# Reading a nanobody interface on holo-[acyl-carrier-protein] synthase

The most distinctive residue at this site on bacterial holo-[acyl-carrier-protein] synthase is a helical glutamate, which the starting nanobody surrounded with aromatic rings and arginines. All structures and binding outcomes here were computed, not measured.

Target: MIAGIGTDIVEVDRVASKLQKGDDFLKHVFSEEEIAYCSRQKNPAIHYAARWAVKEAYLKAAGVDFIGNHKLSCIGIKNELNGKPFIVLSGREADLFEQRQYKCIHVSISHTTQYAVAYVVIESER

Starting nanobody: DVQLQESGGGLVQAGGSLRLSCAASGSSGIINYMGWWRQAPGKEREFVARIYFDGSIDLADSVKGRFTISIDSAENTLALQMNRLKPEDTAVYYCFAQIRTLYWGQGTQVTVSS

Predicted starting complex, target first:
């Protein structure tokens, strides 16, 4: 059963601006592992934008607001060997997922040089 | 489908120790994390411990210093070593695993007598 669906679109230039303004944005939104990965890429802002879009889409699918209630760094993205993305939860977000007894998370990501978009579906047992 | 089988529960005196195990079988996949939740009679479920594939660990404050979580990769089993047990640790302990899907075991009873 579908428990929720969310989508988000992120402007790459907006992310690039926030990256220039300081580390507080990065540490608030991204894990150390995500920062290390994205910062090594040829176009870091695209990779950050994609991950930010996933985090926001997940929150929308879970039916929660962003303000002060969640750690975005606990909503991570990893890739299978074939490049397919999947969401990994940790800490408080893993706690909430387990408490709500959600079953699984589906994600799809696409981007251009200007925008990143993510689509998330959460399934529950009931 | 993944199946989780808990074992190692039982009756123990306060101050004693138990080791819970959880064996995972079925389709393989990338395991993100495994762990334990527990539920005491008449109470809400509470988180106990979680271990991530990279080896990092989350522990509930109530069990820090007393419980240790580990994975035996050779046997594909999760373990929870519970030391200095207290009567308030009495509960049904449920194993869980997050692959793509969140799976739960049937639970194993732990009873700590005073």
């Amino acid at each position: 059963m579908i428990a929720g669906i969310g989508t988000d679109i992120v402007e790459v230039d907006r992310v690039a601006s926030k990256l220039q303004k300081g580390d507080d944005f990065l540490k608030h939104v991204f894990s150390e592992e995500e920062i290390a990965y994205c910062s090594r890429q040829k176009n870091p802002a695209i990779h950050y934008a994609a991950r930010w879009a996933v985090k926001e889409a997940y929150l929308k699918a879970a039916g929660v607001d962003f303000i002060g209630n969640h750690k975005l760094s606990c909503i991570g993205i990893k890739n299978e060997l074939n490049g397919k993305p999947f969401i990994v939860l940790s800490g408080r977000e893993a706690d909430l997922f387990e408490q709500r007894q959600y079953k699984c998370i589906h994600v799809s990501i696409s981007h251009t040089t200007q925008y990143a978009v993510a689509y998330v579906v959460i399934e529950s047992e009931r | 489908d993944v199946q989780l089988q808990e074992s190692g529960g039982g009756l123990v005196q306060a101050g004693g120790s138990l080791r819970l195990s959880c064996a995972a079988s079925g389709s393989s996949g990338i395991i993100n994390y495994m762990g334990w939740w527990r539920q005491a009679p008449g109470k809400e479920r509470e988180f106990v411990a979680r271990i991530y594939f990279d080896g990092s660990i989350d522990l509930a404050d109530s069990v820090k210093g007393r419980f240790t979580i580990s994975i035996d990769s050779a046997e594909n089993t999760l373990a929870l070593q519970m030391n200095r047990l207290k009567p308030e640790d009495t509960a049904v302990y449920y194993c869980f695993a997050q692959i793509r899907t969140l799976y739960w075991g049937q639970g194993t009873q732990v009873t700590v007598s005073s």

Numbering is sequential along each chain, with no antibody scheme applied. That glutamate, target Glu98, formed a salt bridge with binder Arg50 and hydrogen bonds with binder Tyr33, Trp37 and, through its backbone, Arg45. The binder's Phe96, Leu102 and Trp104 lay against it.

## 1. Tyr52Trp/Arg100Lys/Thr101Ser

This variant was predicted to lower affinity sharply. In the starting binder, CDR2 Tyr52 hydrogen-bonded to the backbone of target Gly91, while CDR3 Arg100 paired with target Glu80 and Thr101 touched target Lys103. No reliable pose emerged to show which change mattered, and the starting design remained the current lead.

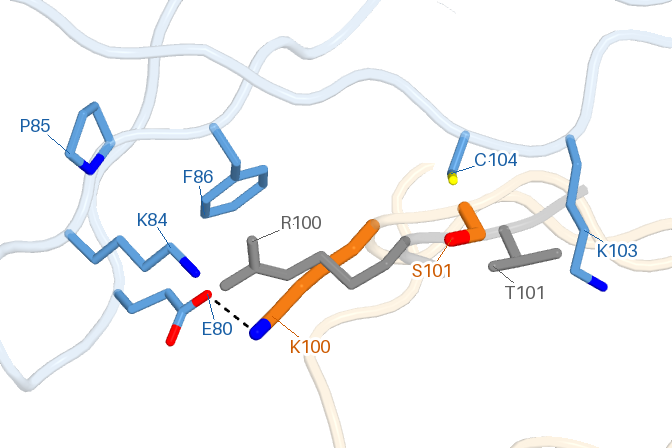
Arg100Lys/Thr101Ser near target Glu80, Phe86 and Lys103, with old side chains gray, new ones orange and target residues blue. Throughout, dashed lines are the polar contacts of just the one model drawn; the discussion ignores those that don't recur across predictions.

## 2. Arg50Leu/Tyr52Leu

According to the prediction, this CDR2 variant bound far worse than the current lead. Binder Arg50 had bridged target Asp95 and Glu98. Leucine can supply neither that charge nor tyrosine's hydroxyl, a plausible explanation, although the new pose was too uncertain to confirm it.

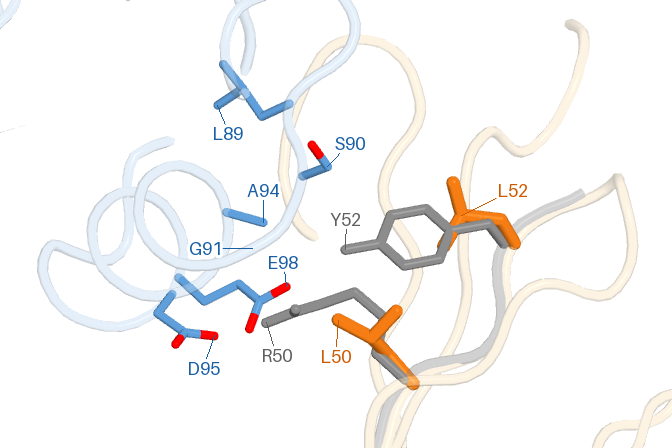
Arg50Leu/Tyr52Leu laid onto the earlier pose, beside target Gly91, Asp95 and Glu98.

## 3. Asn32His/Thr101Ala

This variant behaved as an improved binder in the model and became the current lead. CDR1 position 32 switched from target Val88 to Phe86, a ring that may suit histidine. Binder Ala101 still met target Lys103, which gained packing from binder Tyr103 and another hydrogen bond from the Leu102 backbone. Binder Arg100 lost its packing but kept its salt bridge. Neither mutation could be credited alone.

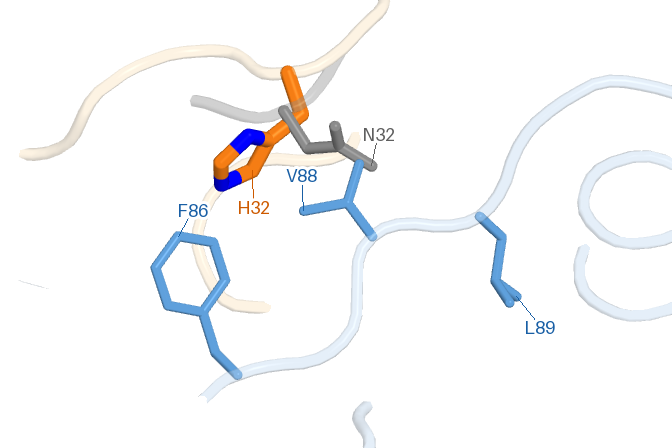
Asn32His beside target Phe86, Val88 and Leu89.

## 4. Tyr52Ser/Leu102Ile

This variant was expected to associate far less readily than the current lead, and it could not be placed confidently. Binder Tyr52 had rested on target Ser90, and CDR3 Leu102 on target Phe97, Glu98 and Lys103. Serine may have been too short, or isoleucine's branching may have disturbed the backbone pairing with target Lys103.

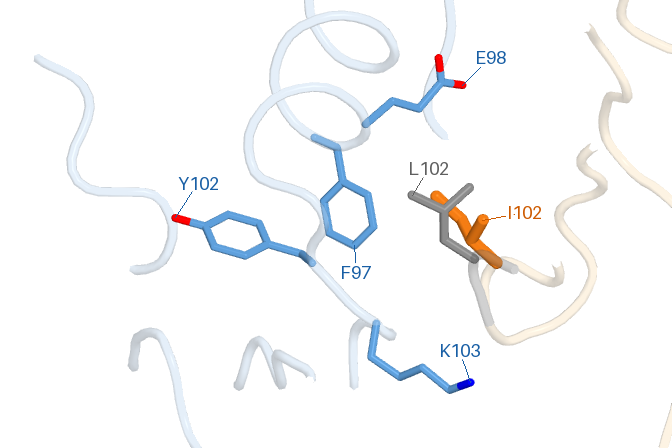
Leu102Ile beside target Phe97, Glu98 and Lys103.

## 5. Arg50His/Phe96His

These mutations appeared to impair predicted binding severely, leaving no dependable pose. Histidine is shorter than arginine and mostly neutral, so it probably could not replace binder Arg50's salt bridges. It also added polarity where framework Phe96 had lain against target Glu98.

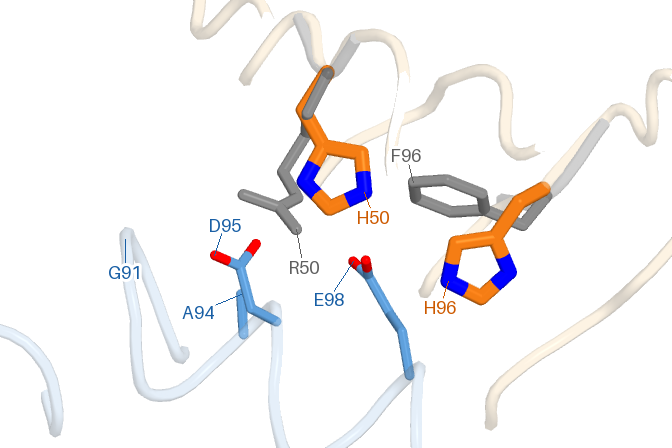
Arg50His/Phe96His overlaid on the earlier pose, with target Ala94, Asp95 and Glu98.

## 6. Gly29Asp/Arg100Lys

This variant was predicted to enhance affinity, and both mutations were carried forward. CDR1 position 29 had no steady target contact before or after. Binder Lys100 gave up the salt bridge to target Glu80 and only grazed Cys104, while binder His32 added contact with target Val88. The bridge seemed dispensable, but these contacts did not clearly explain the gain.

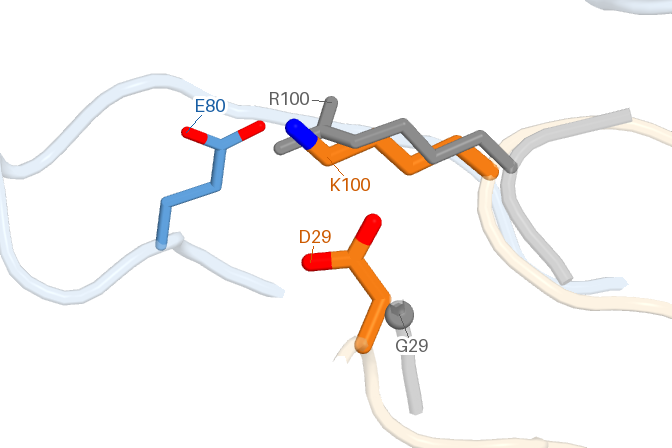
Gly29Asp/Arg100Lys shown with target Glu80.

## 7. Ile30Pro/Gln98Lys/Ile99Met

By the prediction, this variant bound better than the current lead and replaced it. In CDR3, Lys98 lay against target Phe97, which glutamine had only brushed, and binder Leu102 regained packing on target Lys103. Binder positions 30 and 99 still made no steady contact. Lysine's long aliphatic stem may suit the ring, though proline could also have helped by stiffening CDR1.

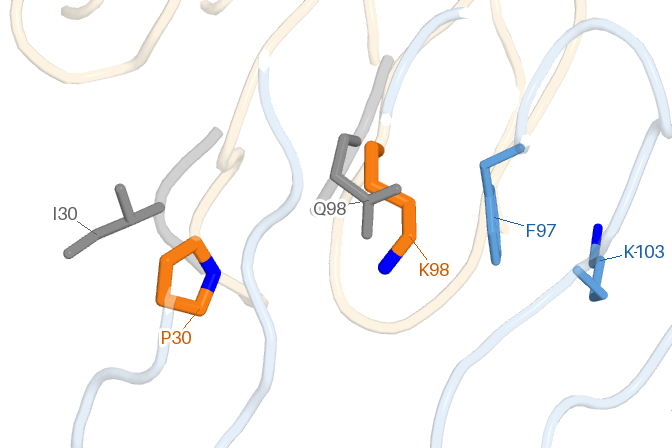
Ile30Pro/Gln98Lys shown with target Phe97 and Lys103.

## 8. Tyr52His/Lys98Met

This variant was modelled as roughly equivalent to the current lead and was not adopted. Binder His52 stayed on target Ser90 but lost the Gly91 hydrogen bond, and binder Met98 stayed on target Phe97. Binder Tyr33 lost its contact with target Ala94 and its hydrogen bond to Glu98. Apparently neither hydrogen bond was indispensable here.

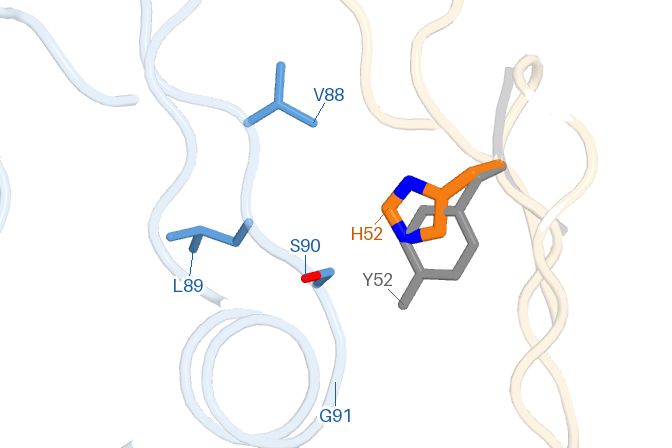
Tyr52His beside target Val88, Ser90 and Gly91.

## 9. Arg50Tyr/Phe96Lys/Ala101Leu

The computed association was much weaker than the current lead's, with no trustworthy pose. Tyrosine removed the binder charge that had paired with target Asp95 and Glu98, and a lysine replacing the ring at binder position 96 evidently did not compensate. The effect of leucine near target Lys103 could not be separated.

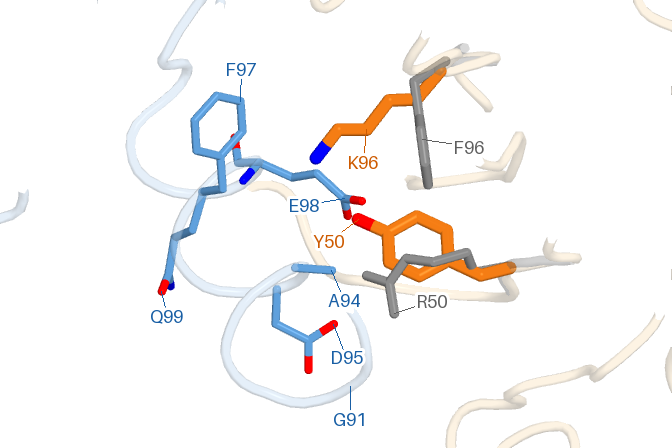
Arg50Tyr/Phe96Lys placed on the earlier pose, near target Asp95, Phe97 and Glu98.

## 10. Tyr52Asn/Leu102Phe

This pair appeared to weaken modelled binding greatly. Binder Phe102 kept leucine's contacts, but Asn52 hardly reached target Ser90 and Gly91. Binder Arg50 picked up a hydrogen bond to the target Gly91 backbone, and binder Phe53 met target Lys78 and Val88. Binder Tyr33 lost the same contacts as in variant 8, so the missing ring at 52 or extra bulk at 102 seemed likelier causes.

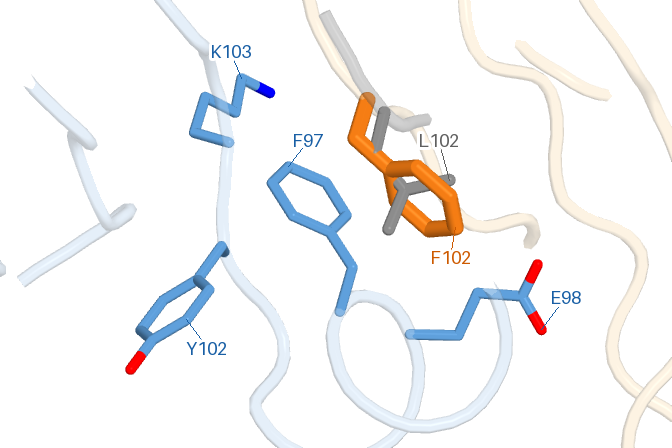
Leu102Phe beside target Phe97, Glu98 and Lys103.

## 11. Arg50Gln/Phe96Trp/Ala101Pro

This variant was predicted to be strongly affinity-lowering, and its pose was unresolved. Glutamine cannot form the salt bridges of binder Arg50, tryptophan may have crowded target Glu98, and proline may have distorted CDR3 beside target Lys103.

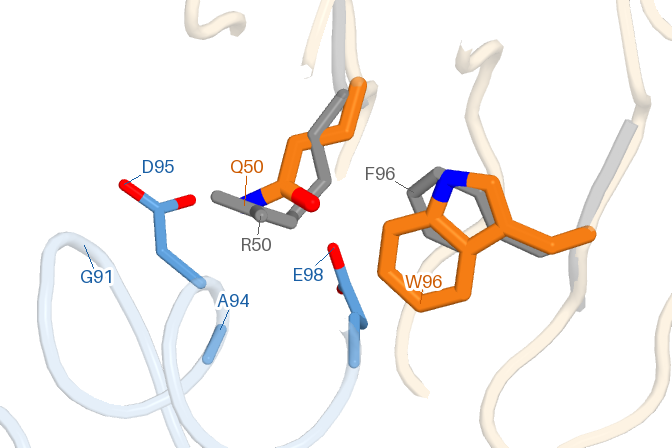
Arg50Gln/Phe96Trp laid onto the earlier pose, with target Ala94, Asp95 and Glu98.

## 12. Arg50Trp/Ala101Ser/Leu102Gly

According to the prediction, this variant bound far worse than the current lead, with no convincing placement. The binder again lost the charge facing target Asp95 and Glu98. Glycine also removed leucine's packing and may have loosened the segment running along target Lys103.

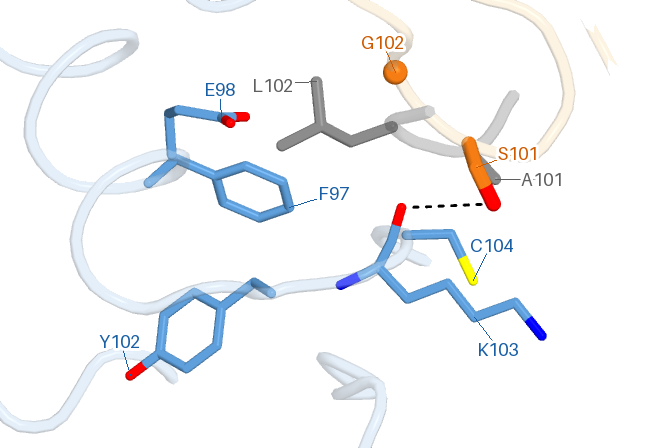
Ala101Ser/Leu102Gly near target Phe97, Lys103 and Cys104.

## 13. Asp58Asn/Lys98Gly

This variant behaved as a badly compromised binder in the model. CDR2 Asp58 had only skimmed target Gly91, whereas binder Lys98 had leaned on target Phe97. Lost packing or a floppier CDR3 could be responsible, but without a reliable pose the large drop remained unexplained.

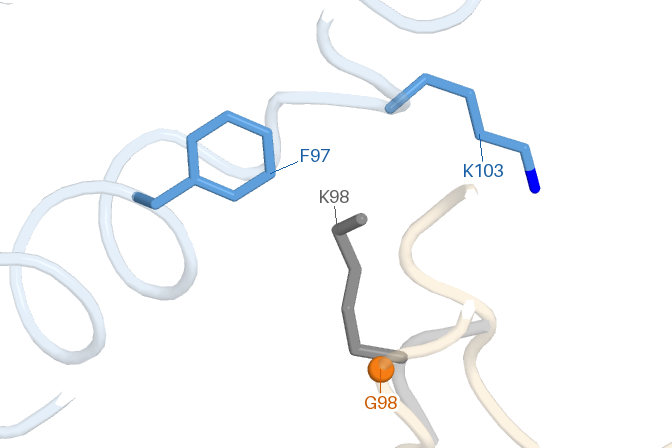
Lys98Gly beside target Phe97 and Lys103.

## 14. His32Tyr/Tyr33Ile/Ala101Tyr

This variant was expected to associate much less readily than the current lead. Binder Tyr32 held target Phe86 but not Val88, and binder Ile33 scarcely reached target Leu89 and Glu98. Binder Tyr101 added contact with target Cys104, while binder Tyr103 came off target Lys103. Losing the CDR1 ring against the target helix was one plausible cost.

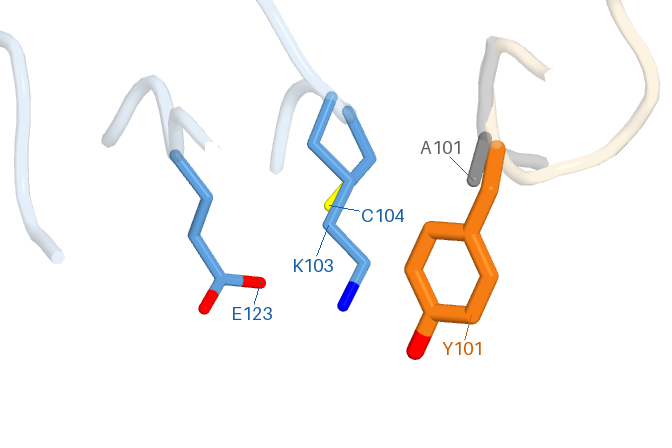
Ala101Tyr beside target Lys103, Cys104 and Glu123.

## 15. Tyr33Phe/Tyr103Glu

These mutations appeared to impair predicted binding. Binder Phe33 kept target Ala94 but lost both packing and hydrogen bonding to Glu98. In CDR3, Glu103 traded packing for a salt bridge with target Lys103. Exposed ion pairs often barely repay their desolvation, so this one may not have covered the losses.

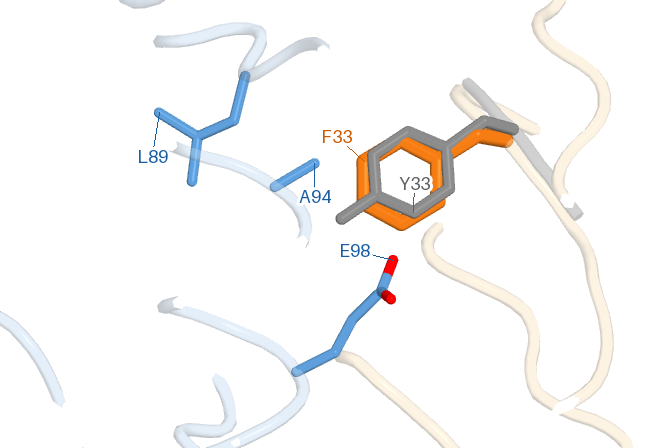
Tyr33Phe beside target Leu89, Ala94 and Glu98.

## 16. Phe96Tyr/Leu102Ala

This variant was predicted to roughly preserve affinity, and the current lead stayed. Binder Tyr96 still lay on target Glu98. Binder Ala102 lost target Phe97 and Glu98 but kept its packing and backbone hydrogen bonds with Lys103, which binder Tyr103 no longer touched. Backbone pairing may matter more than leucine's bulk, unless tyrosine compensated.

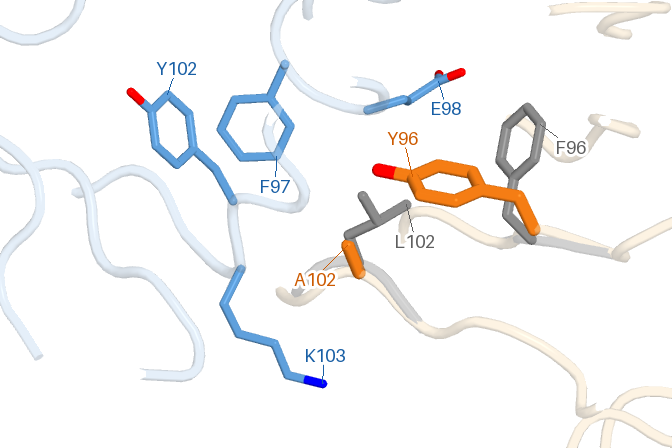
Phe96Tyr/Leu102Ala near target Phe97, Glu98 and Lys103.

## 17. Phe96Ile/Leu102Glu

The prediction had this variant binding far worse than the current lead, without a settled pose. Both original side chains had flanked target Glu98. Removing a ring and placing a carboxylate beside that acid plausibly combined poorer packing with charge repulsion.

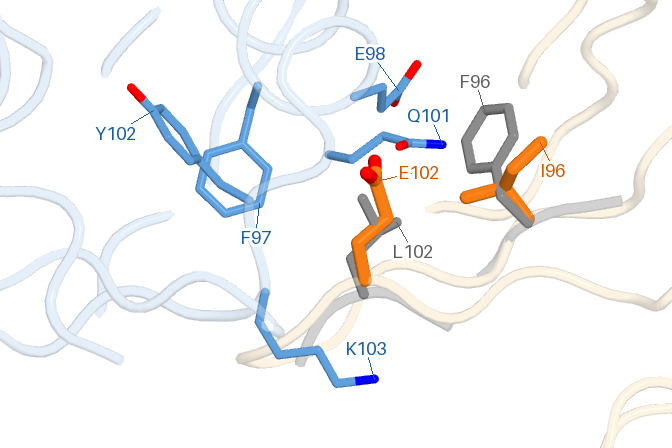
Phe96Ile/Leu102Glu overlaid on the earlier pose, near target Phe97, Glu98 and Lys103.

## 18. Lys100Leu/Leu102Asn

This variant was modelled as a severely compromised binder, with its placement uncertain. Binder Lys100 had made only glancing contact with target Glu80, Lys103 and Cys104, though its charge may have helped. Polar asparagine probably fitted poorly where binder Leu102 had met target Phe97.

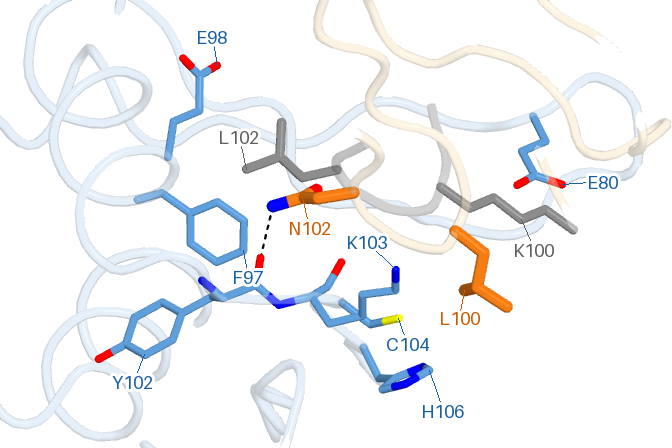
Lys100Leu/Leu102Asn near target Glu80, Phe97 and Lys103.

## 19. Tyr33Phe/Lys100Leu/Leu102Glu

This variant was computed to associate far less readily than the current lead, and no credible pose resulted. The binder lost a hydroxyl that had bonded to target Glu98, shed a positive charge and gained an acid near that glutamate. Any of these could have contributed.

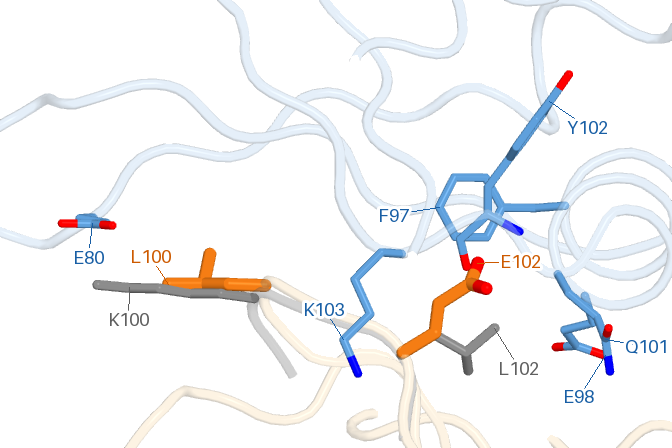
Lys100Leu/Leu102Glu placed on the earlier pose, with target Glu80, Glu98 and Lys103.

## The final design and what the target wants

The best design was variant 7, which had accumulated Gly29Asp/Ile30Pro/Asn32His/Gln98Lys/Ile99Met/Arg100Lys/Thr101Ala. It was predicted to bind far better than the start, with moderate confidence in the modelled interface.

Final nanobody: DVQLQESGGGLVQAGGSLRLSCAASGSSDPIHYMGWWRQAPGKEREFVARIYFDGSIDLADSVKGRFTISIDSAENTLALQMNRLKPEDTAVYYCFAKMKALYWGQGTQVTVSS

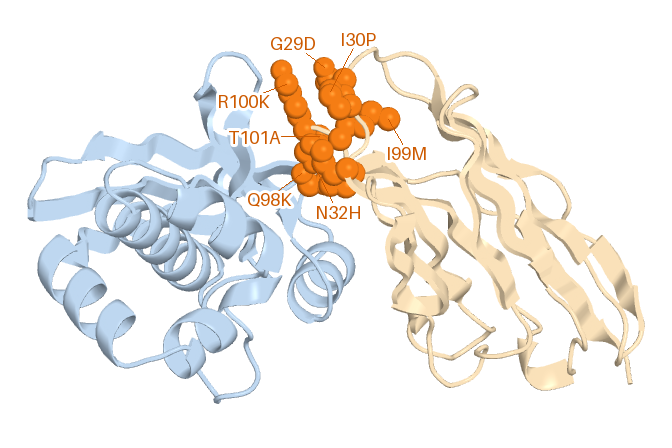
The final complex, with the target pale blue, the binder pale orange and side chains that differ from the start as orange spheres.

The predictions favored keeping the cage around target Glu98: arginine at binder position 50, which also paired with target Asp95, tyrosine at 33 and phenylalanine or tyrosine at 96. Every variant replacing Arg50 fared far worse, although none changed it alone. Framework Trp37, Arg45 and Trp104 completed the cage and were never varied.

Along target Lys103, the models favored backbone pairing through binder position 102, with leucine there (or alanine, alongside Tyr96), flanked by Ala101 and Tyr103. Elsewhere they favored tyrosine or histidine at binder 52 against target Ser90, histidine at binder 32 over target Phe86 and Val88, and a long lysine or methionine at binder 98 against target Phe97.

The predictions argued against acidic or polar residues at binder 102, glycine at 98 or 102, and non-aromatic residues at 33, 52 or 96. Because mutations always came in groups, each of these preferences is an inference from combinations.